# Designing a minibinder for a Leptospira DUF4269 protein

The target is a DUF4269 domain-containing protein from Leptospira.

Target sequence: MTNRFSDCTSLLKEHQIFQILSEFSPEFVGSIPIGVELPQSDIDIICELKPSLLKVLDSFSSYPGFQLSEKVLSKVPSIICRFRLGSEKVEIVAQDLPPKKQIAYLHMIIEEKILKEKGDNFRLSVLEKKKSGKNTEEAFAELLGLEGDPYFSLLEYGKRTNE

Starting binder: SLEALEEMIYRVVTPETARNPPQYKEARVLIFYMLGKILRAISEAEEAGDKKTAEEARKLLEILKSYVREWVKASGVDDGEFLSLVLNQ

The predicted pose of the binder on its target:
Amino acid sequence: MTNRFSDCTSLLKEHQIFQILSEFSPEFVGSIPIGVELPQSDIDIICELKPSLLKVLDSFSSYPGFQLSEKVLSKVPSIICRFRLGSEKVEIVAQDLPPKKQIAYLHMIIEEKILKEKGDNFRLSVLEKKKSGKNTEEAFAELLGLEGDPYFSLLEYGKRTNE
Amino acid sequence: SLEALEEMIYRVVTPETARNPPQYKEARVLIFYMLGKILRAISEAEEAGDKKTAEEARKLLEILKSYVREWVKASGVDDGEFLSLVLNQ
């Protein structure tokens, strides 16, 4: 009986992932830190994109499933690095923006606040929607009755309630 | 600064980096770094109502696009997906 966040944190520490990324302000984000993960959920890390990043990401090339790719996510140029640590899938997303201003971080903070305010029954409802095929932001937006693209409507909700 | 970004384009997006595979791989990341800086400069300048800076940043975006287009061609790499990511901004 273990906490998935604690186990993943220990795994990341064992492999010195955050130490290796220390120059890029890494943050553990997504569903695992806030306890709404499914068994198949990835370890999601965000960091800052800087000129020296490639050399550091290449140091992960010895891990199974190593991939580097480029994507533009919601008009933000992003470098995406994927690999496995044992049975865990790791995804690192780097953007030219302080990590605590990145949308993935803001989503997590808003979601964590909602979970604290609404309690365990709401958490179970989020998990039920995710088991039916919804992503985390879709699940939260539907349960809150938000309209439009969940990716942005959840951010707007967070602004209105962050008073 | 936009001037520093322009100089970085000229230093990074060159025939030498196009034709050397390790340098090409490094340059792809640096191009995305520069692209991110330029797009953010445009967004911030427009939010501030600074039309001159926004126009200068947009000119720099077009310079980057032009350089990257010729750079991918010079490399001989079939990299249309990467090129599209840059050109569609």

All structures and effects on binding described here are computed predictions, not measurements.

## The surface around target L54 and P77

The first variant makes three changes to the starting binder, our initial baseline: Y10K, K25R and V29F. Binder Y10 has no consistent target contact, K25 and V29 both rest against target L54, and K25 also forms a salt bridge with target D58. Computed binding goes up, and this variant becomes the baseline. R25 keeps the bridge, K10 makes no steady contact, and F29 reaches target L49, P51, L53, L54 and I79. A larger ring covering this hydrophobic patch is a plausible explanation, though no change is tested alone.

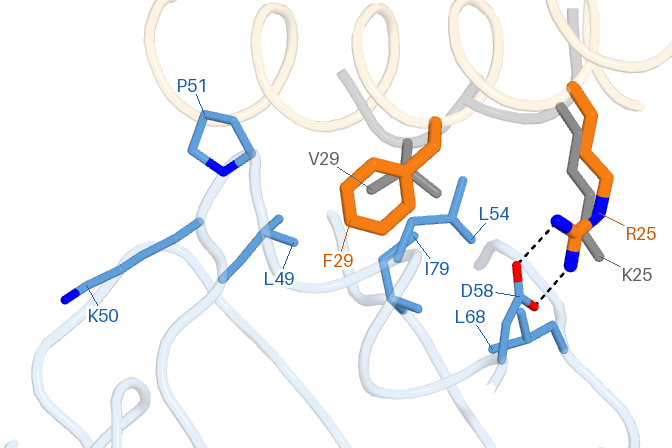
V29F and K25R beside target L49, P51, L54, D58 and I79, with old side chains gray, new ones orange and target residues blue. Only one of the repeated predictions is pictured each time, with dashes for its possible hydrogen bonds; only those that persist from model to model count as bonds in the text.

Next come E26R, F29L and L35Y. Binder E26 lies against target L54, F29 covers the hydrophobic patch, and L35 meets target P77. Computed binding goes down sharply, so the baseline stays. Y35 still meets P77, but R26 only grazes the target, L29 shifts to target L54, L68 and E70, and R25 loses its bridge. Poorer coverage of the patch may contribute.

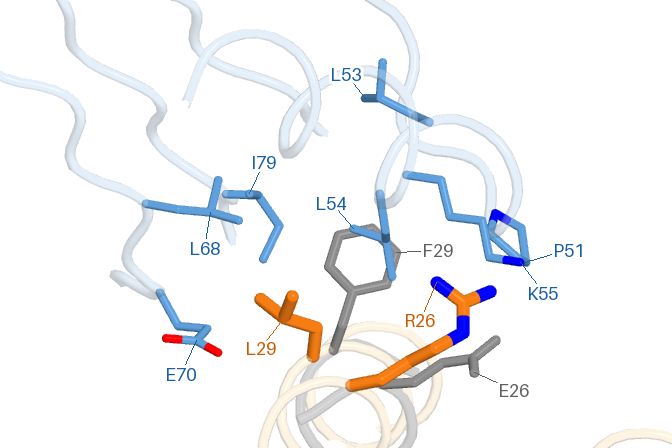
F29L and E26R near target P51, L54, L68 and E70.

G36H adds a side chain in binder helix 3, where glycine only brushes target P77 and D96. Computed binding falls steeply, and the change is dropped. H36 contacts both residues and hydrogen-bonds to the P77 backbone, but binder F32 loses target K71 and V72, and binder L35 loses P77. The added bulk probably displaces its neighbors, costing more than the hydrogen bond returns.

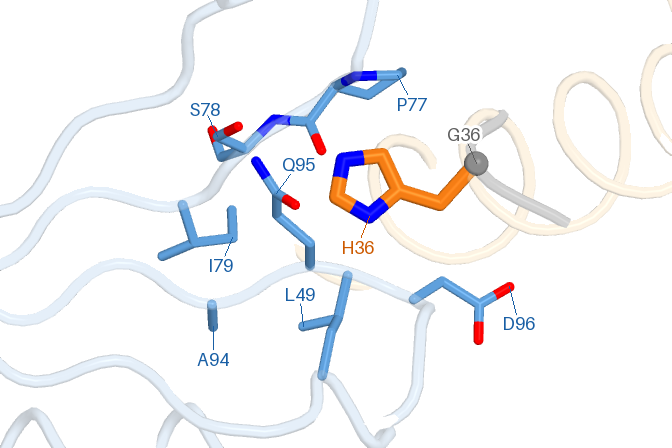
G36H beside target P77, I79 and D96.

R25E reverses the charge of the binder residue paired with target D58. The result is a large drop in computed binding, so R25 stays. E25 makes no bridge and only skims target L54, while binder F32 loses target V72. Placing one acid near another likely turns attraction into repulsion.

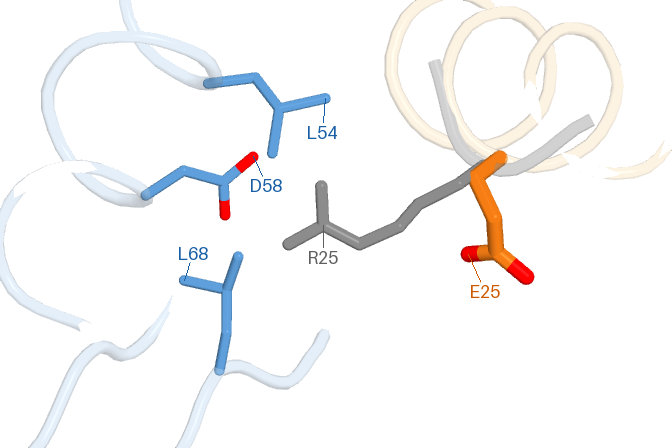
R25E with target L54, D58 and L68.

## Binder helices 3 and 4

M34L alters a helix 3 residue with no lasting target contact. Computed binding is essentially unchanged, and the baseline keeps M34. Leucine does not engage the target either, which probably explains why this conservative swap is tolerated.

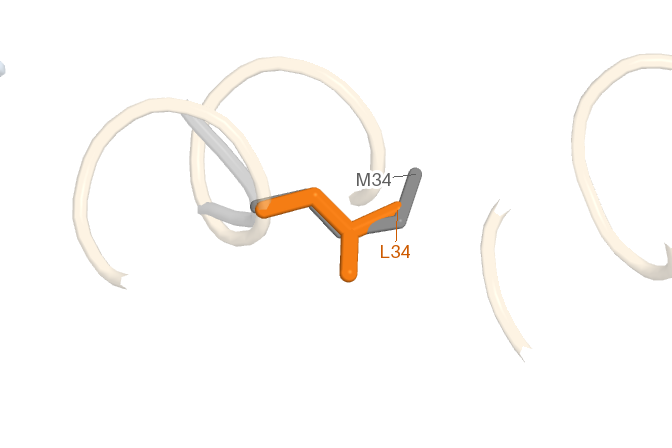
M34L, with no target residue near enough to draw.

K52E reverses a charge in binder helix 4, again at a position without a regular target partner. Computed binding holds about level, and K52 is retained. E52 finds no partner either, suggesting that the effect of a charge depends on what it faces.

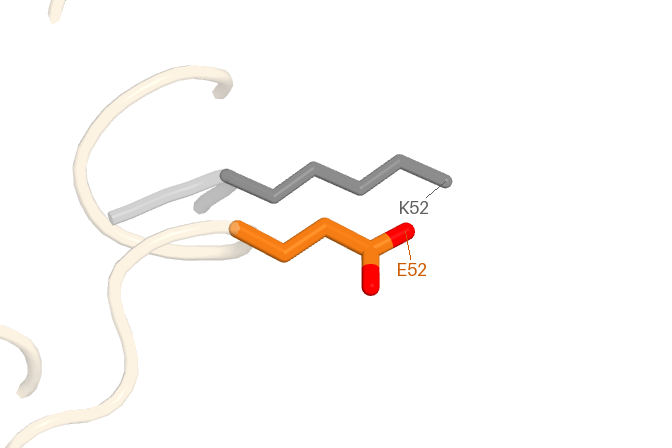
K52E, with no target residue within drawing range.

## The face of helix 3, from target D58 and E70 to D96

R28N replaces the binder arginine that forms a salt bridge with target E70. Computed binding goes down, and the baseline stands. N28 hardly reaches E70, and binder L35 loses target P77. Asparagine, shorter and neutral, seems unable to stand in for the charge pair.

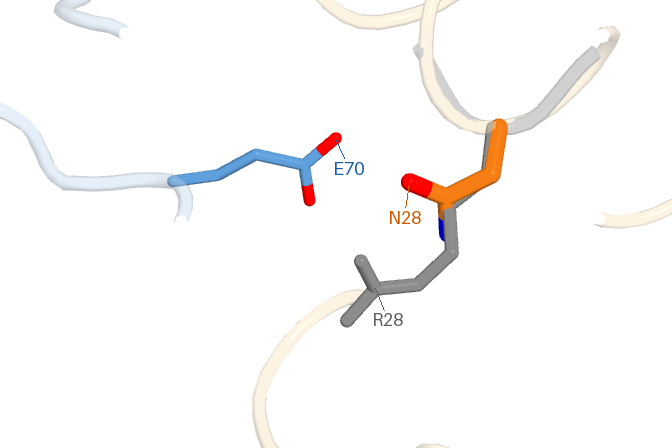
R28N opposite target E70.

Another variant combines F29R, F32Q and L39W. Binder F29 covers the hydrophobic patch, F32 lies across target E70 to V72 and P77 to I79, and L39 touches target P77. Computed binding drops far below the baseline, and none of the changes is kept. This binder cannot be placed reliably, so its contacts are unknown. Swapping both rings for polar side chains plausibly removes much of the nonpolar interface.

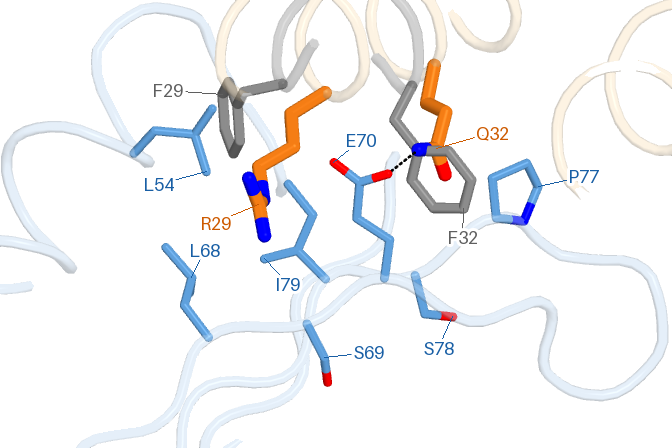
F29R and F32Q with target L54, E70, P77 and I79.

F32R, Y33M and L39V also come together. Binder F32 spans the surface around target V72 and P77, Y33 rests on target L49, K50 and P51, and L39 meets P77. Again computed binding goes down heavily, leaving the baseline in place. The predicted arrangement is too uncertain to interpret. Lost aromatic packing and a charge at a largely nonpolar site are possible causes.

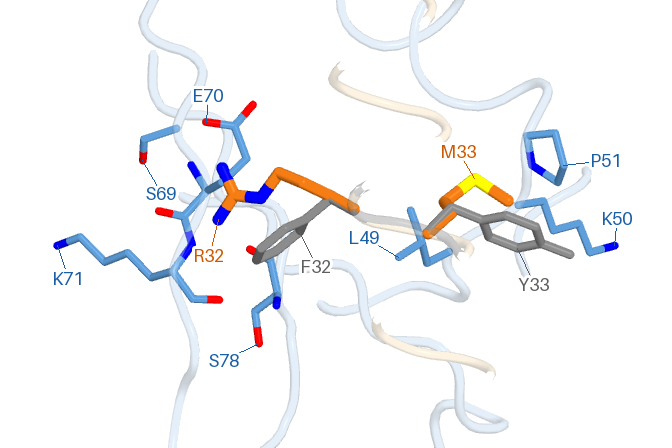
F32R and Y33M overlaid on the baseline's pose, near target L49, K50, P51, E70 and K71.

R25Y puts an aromatic residue in place of the arginine that bridges to target D58. Computed binding falls a long way, so arginine remains. Y25 makes only glancing contact with target L54. Since a neutral residue fares badly here, as an acidic one does, losing the salt bridge appears costly even without repulsion.

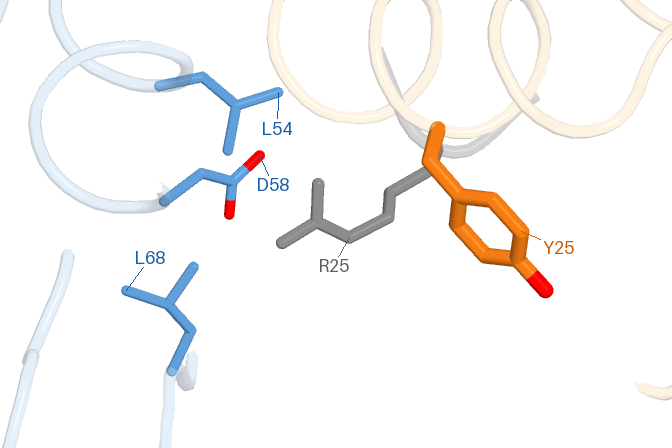
R25Y beside target L54, D58 and L68.

K37A trims a binder lysine that lies against target D96 and pairs with its charge. Computed binding goes down, and the change is set aside. A37 scarcely contacts D96, presumably because a methyl group offers neither the reach nor the charge that this loop residue favors.

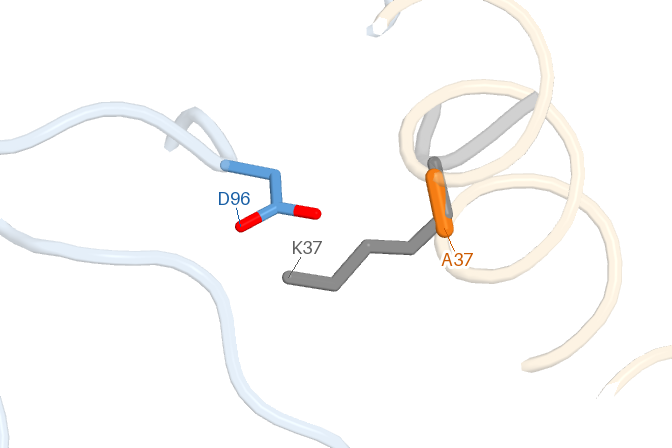
K37A opposite target D96.

The next variant carries F29L, F32L and Q89W. The two binder phenylalanines cover neighboring surfaces that meet at target I79, while Q89, at the binder's end, touches target V72. There is a large loss of computed binding, and the baseline is kept. L29 lacks the ring's contacts with target P51 and L53, and L32 lacks those with target K71 and V72. W89 spreads over target V72, K75 and P77. Hydrophobicity alone may be insufficient at positions 29 and 32, although the tryptophan could also contribute to the loss.

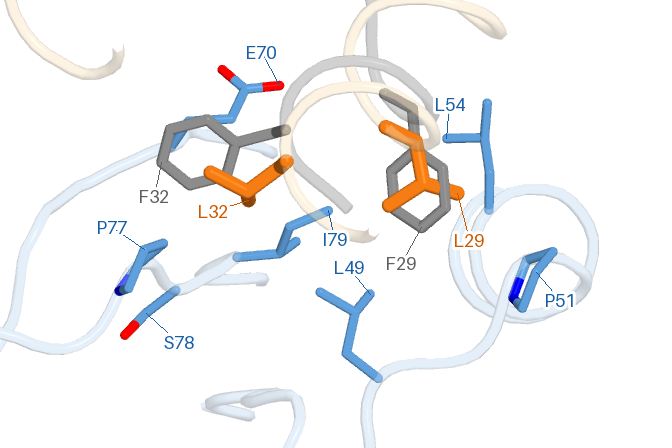
F32L and F29L against target L49, L54, E70, P77 and I79.

Y33G removes the binder ring that sits on target L49, K50 and P51. Computed binding goes down greatly, so Y33 stays. G33 is left with faint contacts to target L49 and D96. This single change suggests that the ring's packing matters, though glycine may also destabilize the helix.

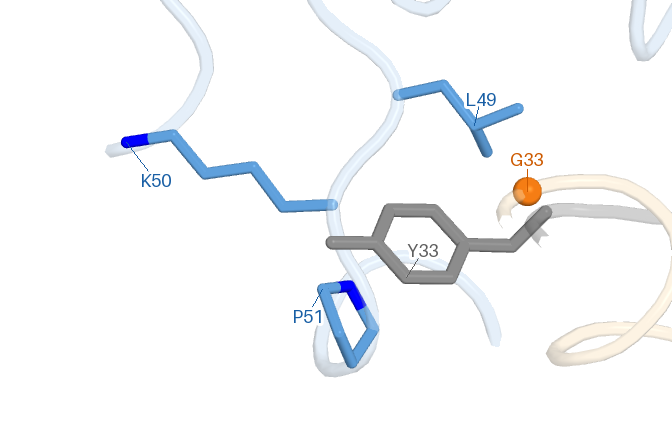
Y33G beside target L49, K50 and P51.

F29L now appears with L39H and R40E. In the baseline, F29 covers the hydrophobic patch, L39 meets target P77, and R40 holds target D96 through a salt bridge and a hydrogen bond to its backbone. Computed binding is much lower, and the variant is discarded. No dependable binding geometry emerges. An acid facing D96 could be repelled, but its effect cannot be separated from the other changes.

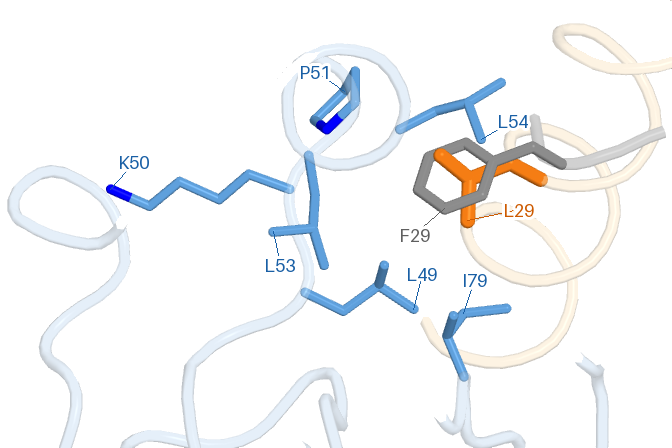
F29L with target L49, P51, L53, L54 and I79.

F29G, L30I and R40V alter the binder residues that contact the hydrophobic patch, target P51 and target D96, respectively. Computed binding declines steeply, and the baseline carries on. Where this variant would sit is uncertain. Removing both a ring and a charge pair probably weakens separate parts of the predicted interface at once.

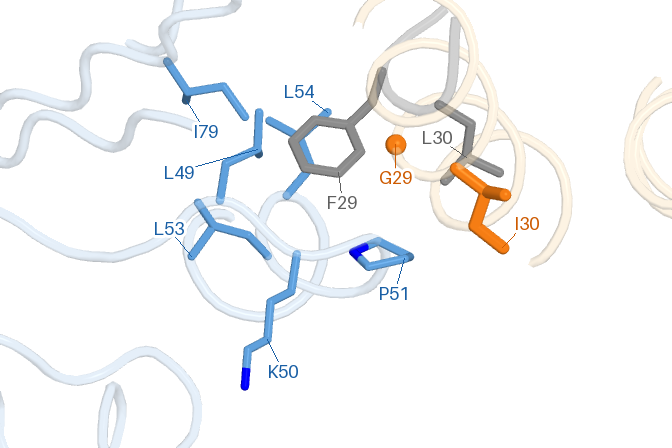
F29G and L30I near target L49, P51, L54 and I79.

K37N substitutes a neutral amide for the lysine paired with target D96. Computed binding goes down by a wide margin, so K37 is kept. N37 hydrogen-bonds to D96, but the salt bridge is gone, binder L35 loses target P77, and binder Q89 loses target V72. Together with K37A, this points to a preference for a long, positive side chain. The losses elsewhere may explain why asparagine fares worse than alanine.

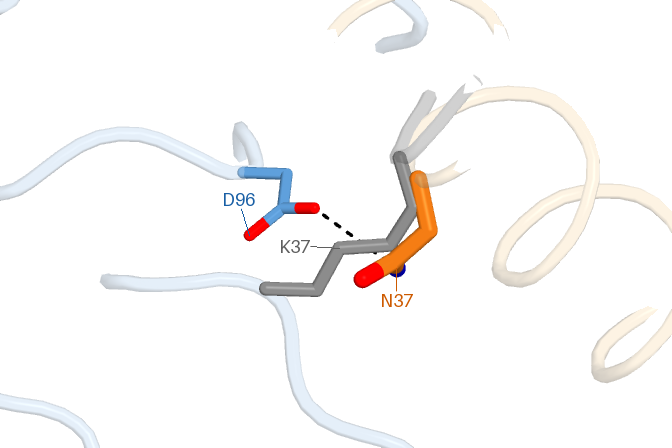
K37N opposite target D96.

## Binder helix 5 and the target strand at K71

L85E places an acid in binder helix 5, where leucine rests against target E70 and V72. Computed binding goes up, and the change joins the baseline. E85 lies along target K71 and V72, forming a salt bridge with K71 and a hydrogen bond to the V72 backbone. Binder F32 gives up target S78 and I79, but the new polar interactions appear to outweigh that loss.

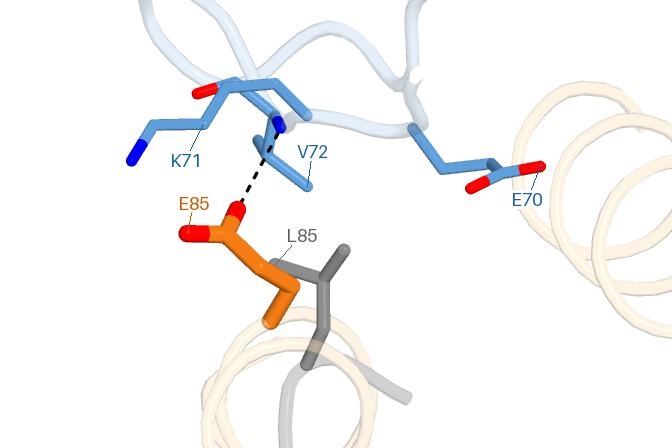
L85E beside target E70, K71 and V72.

## The whole interface

The best design carries Y10K, K25R, V29F and L85E. Its computed binding is far above that of the start, and its interface is predicted with confidence.

Final binder: SLEALEEMIKRVVTPETARNPPQYREARFLIFYMLGKILRAISEAEEAGDKKTAEEARKLLEILKSYVREWVKASGVDDGEFLSEVLNQ

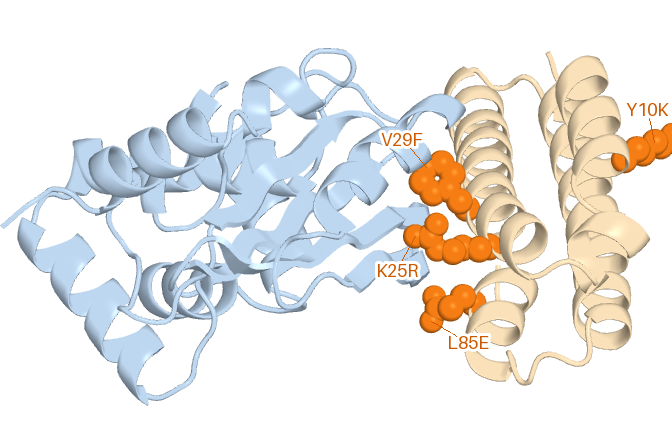
The final complex, with the target pale blue, the binder pale orange and side chains that differ from the start as orange spheres.

The predictions favor an aromatic center on binder helix 3: F29 on the hydrophobic patch around target L54, F32 between target V72 and P77, and Y33 against target L49 to P51. Only Y33 is tested alone, so the case for the phenylalanines rests on combined changes.

Around that center, they favor complementary charges. Binder R25 pairs with target D58, R28 with target E70, K37 with target D96, and E85 with target K71. Binder R40 also pairs with D96, although its contribution is not isolated.

The predictions argue against shrinking the central rings or replacing them with polar residues, neutralizing or reversing the paired positive charges, and crowding binder position 36 with a side chain as large as histidine. A new hydrogen bond does not by itself improve computed binding, so weigh each added contact against those it displaces.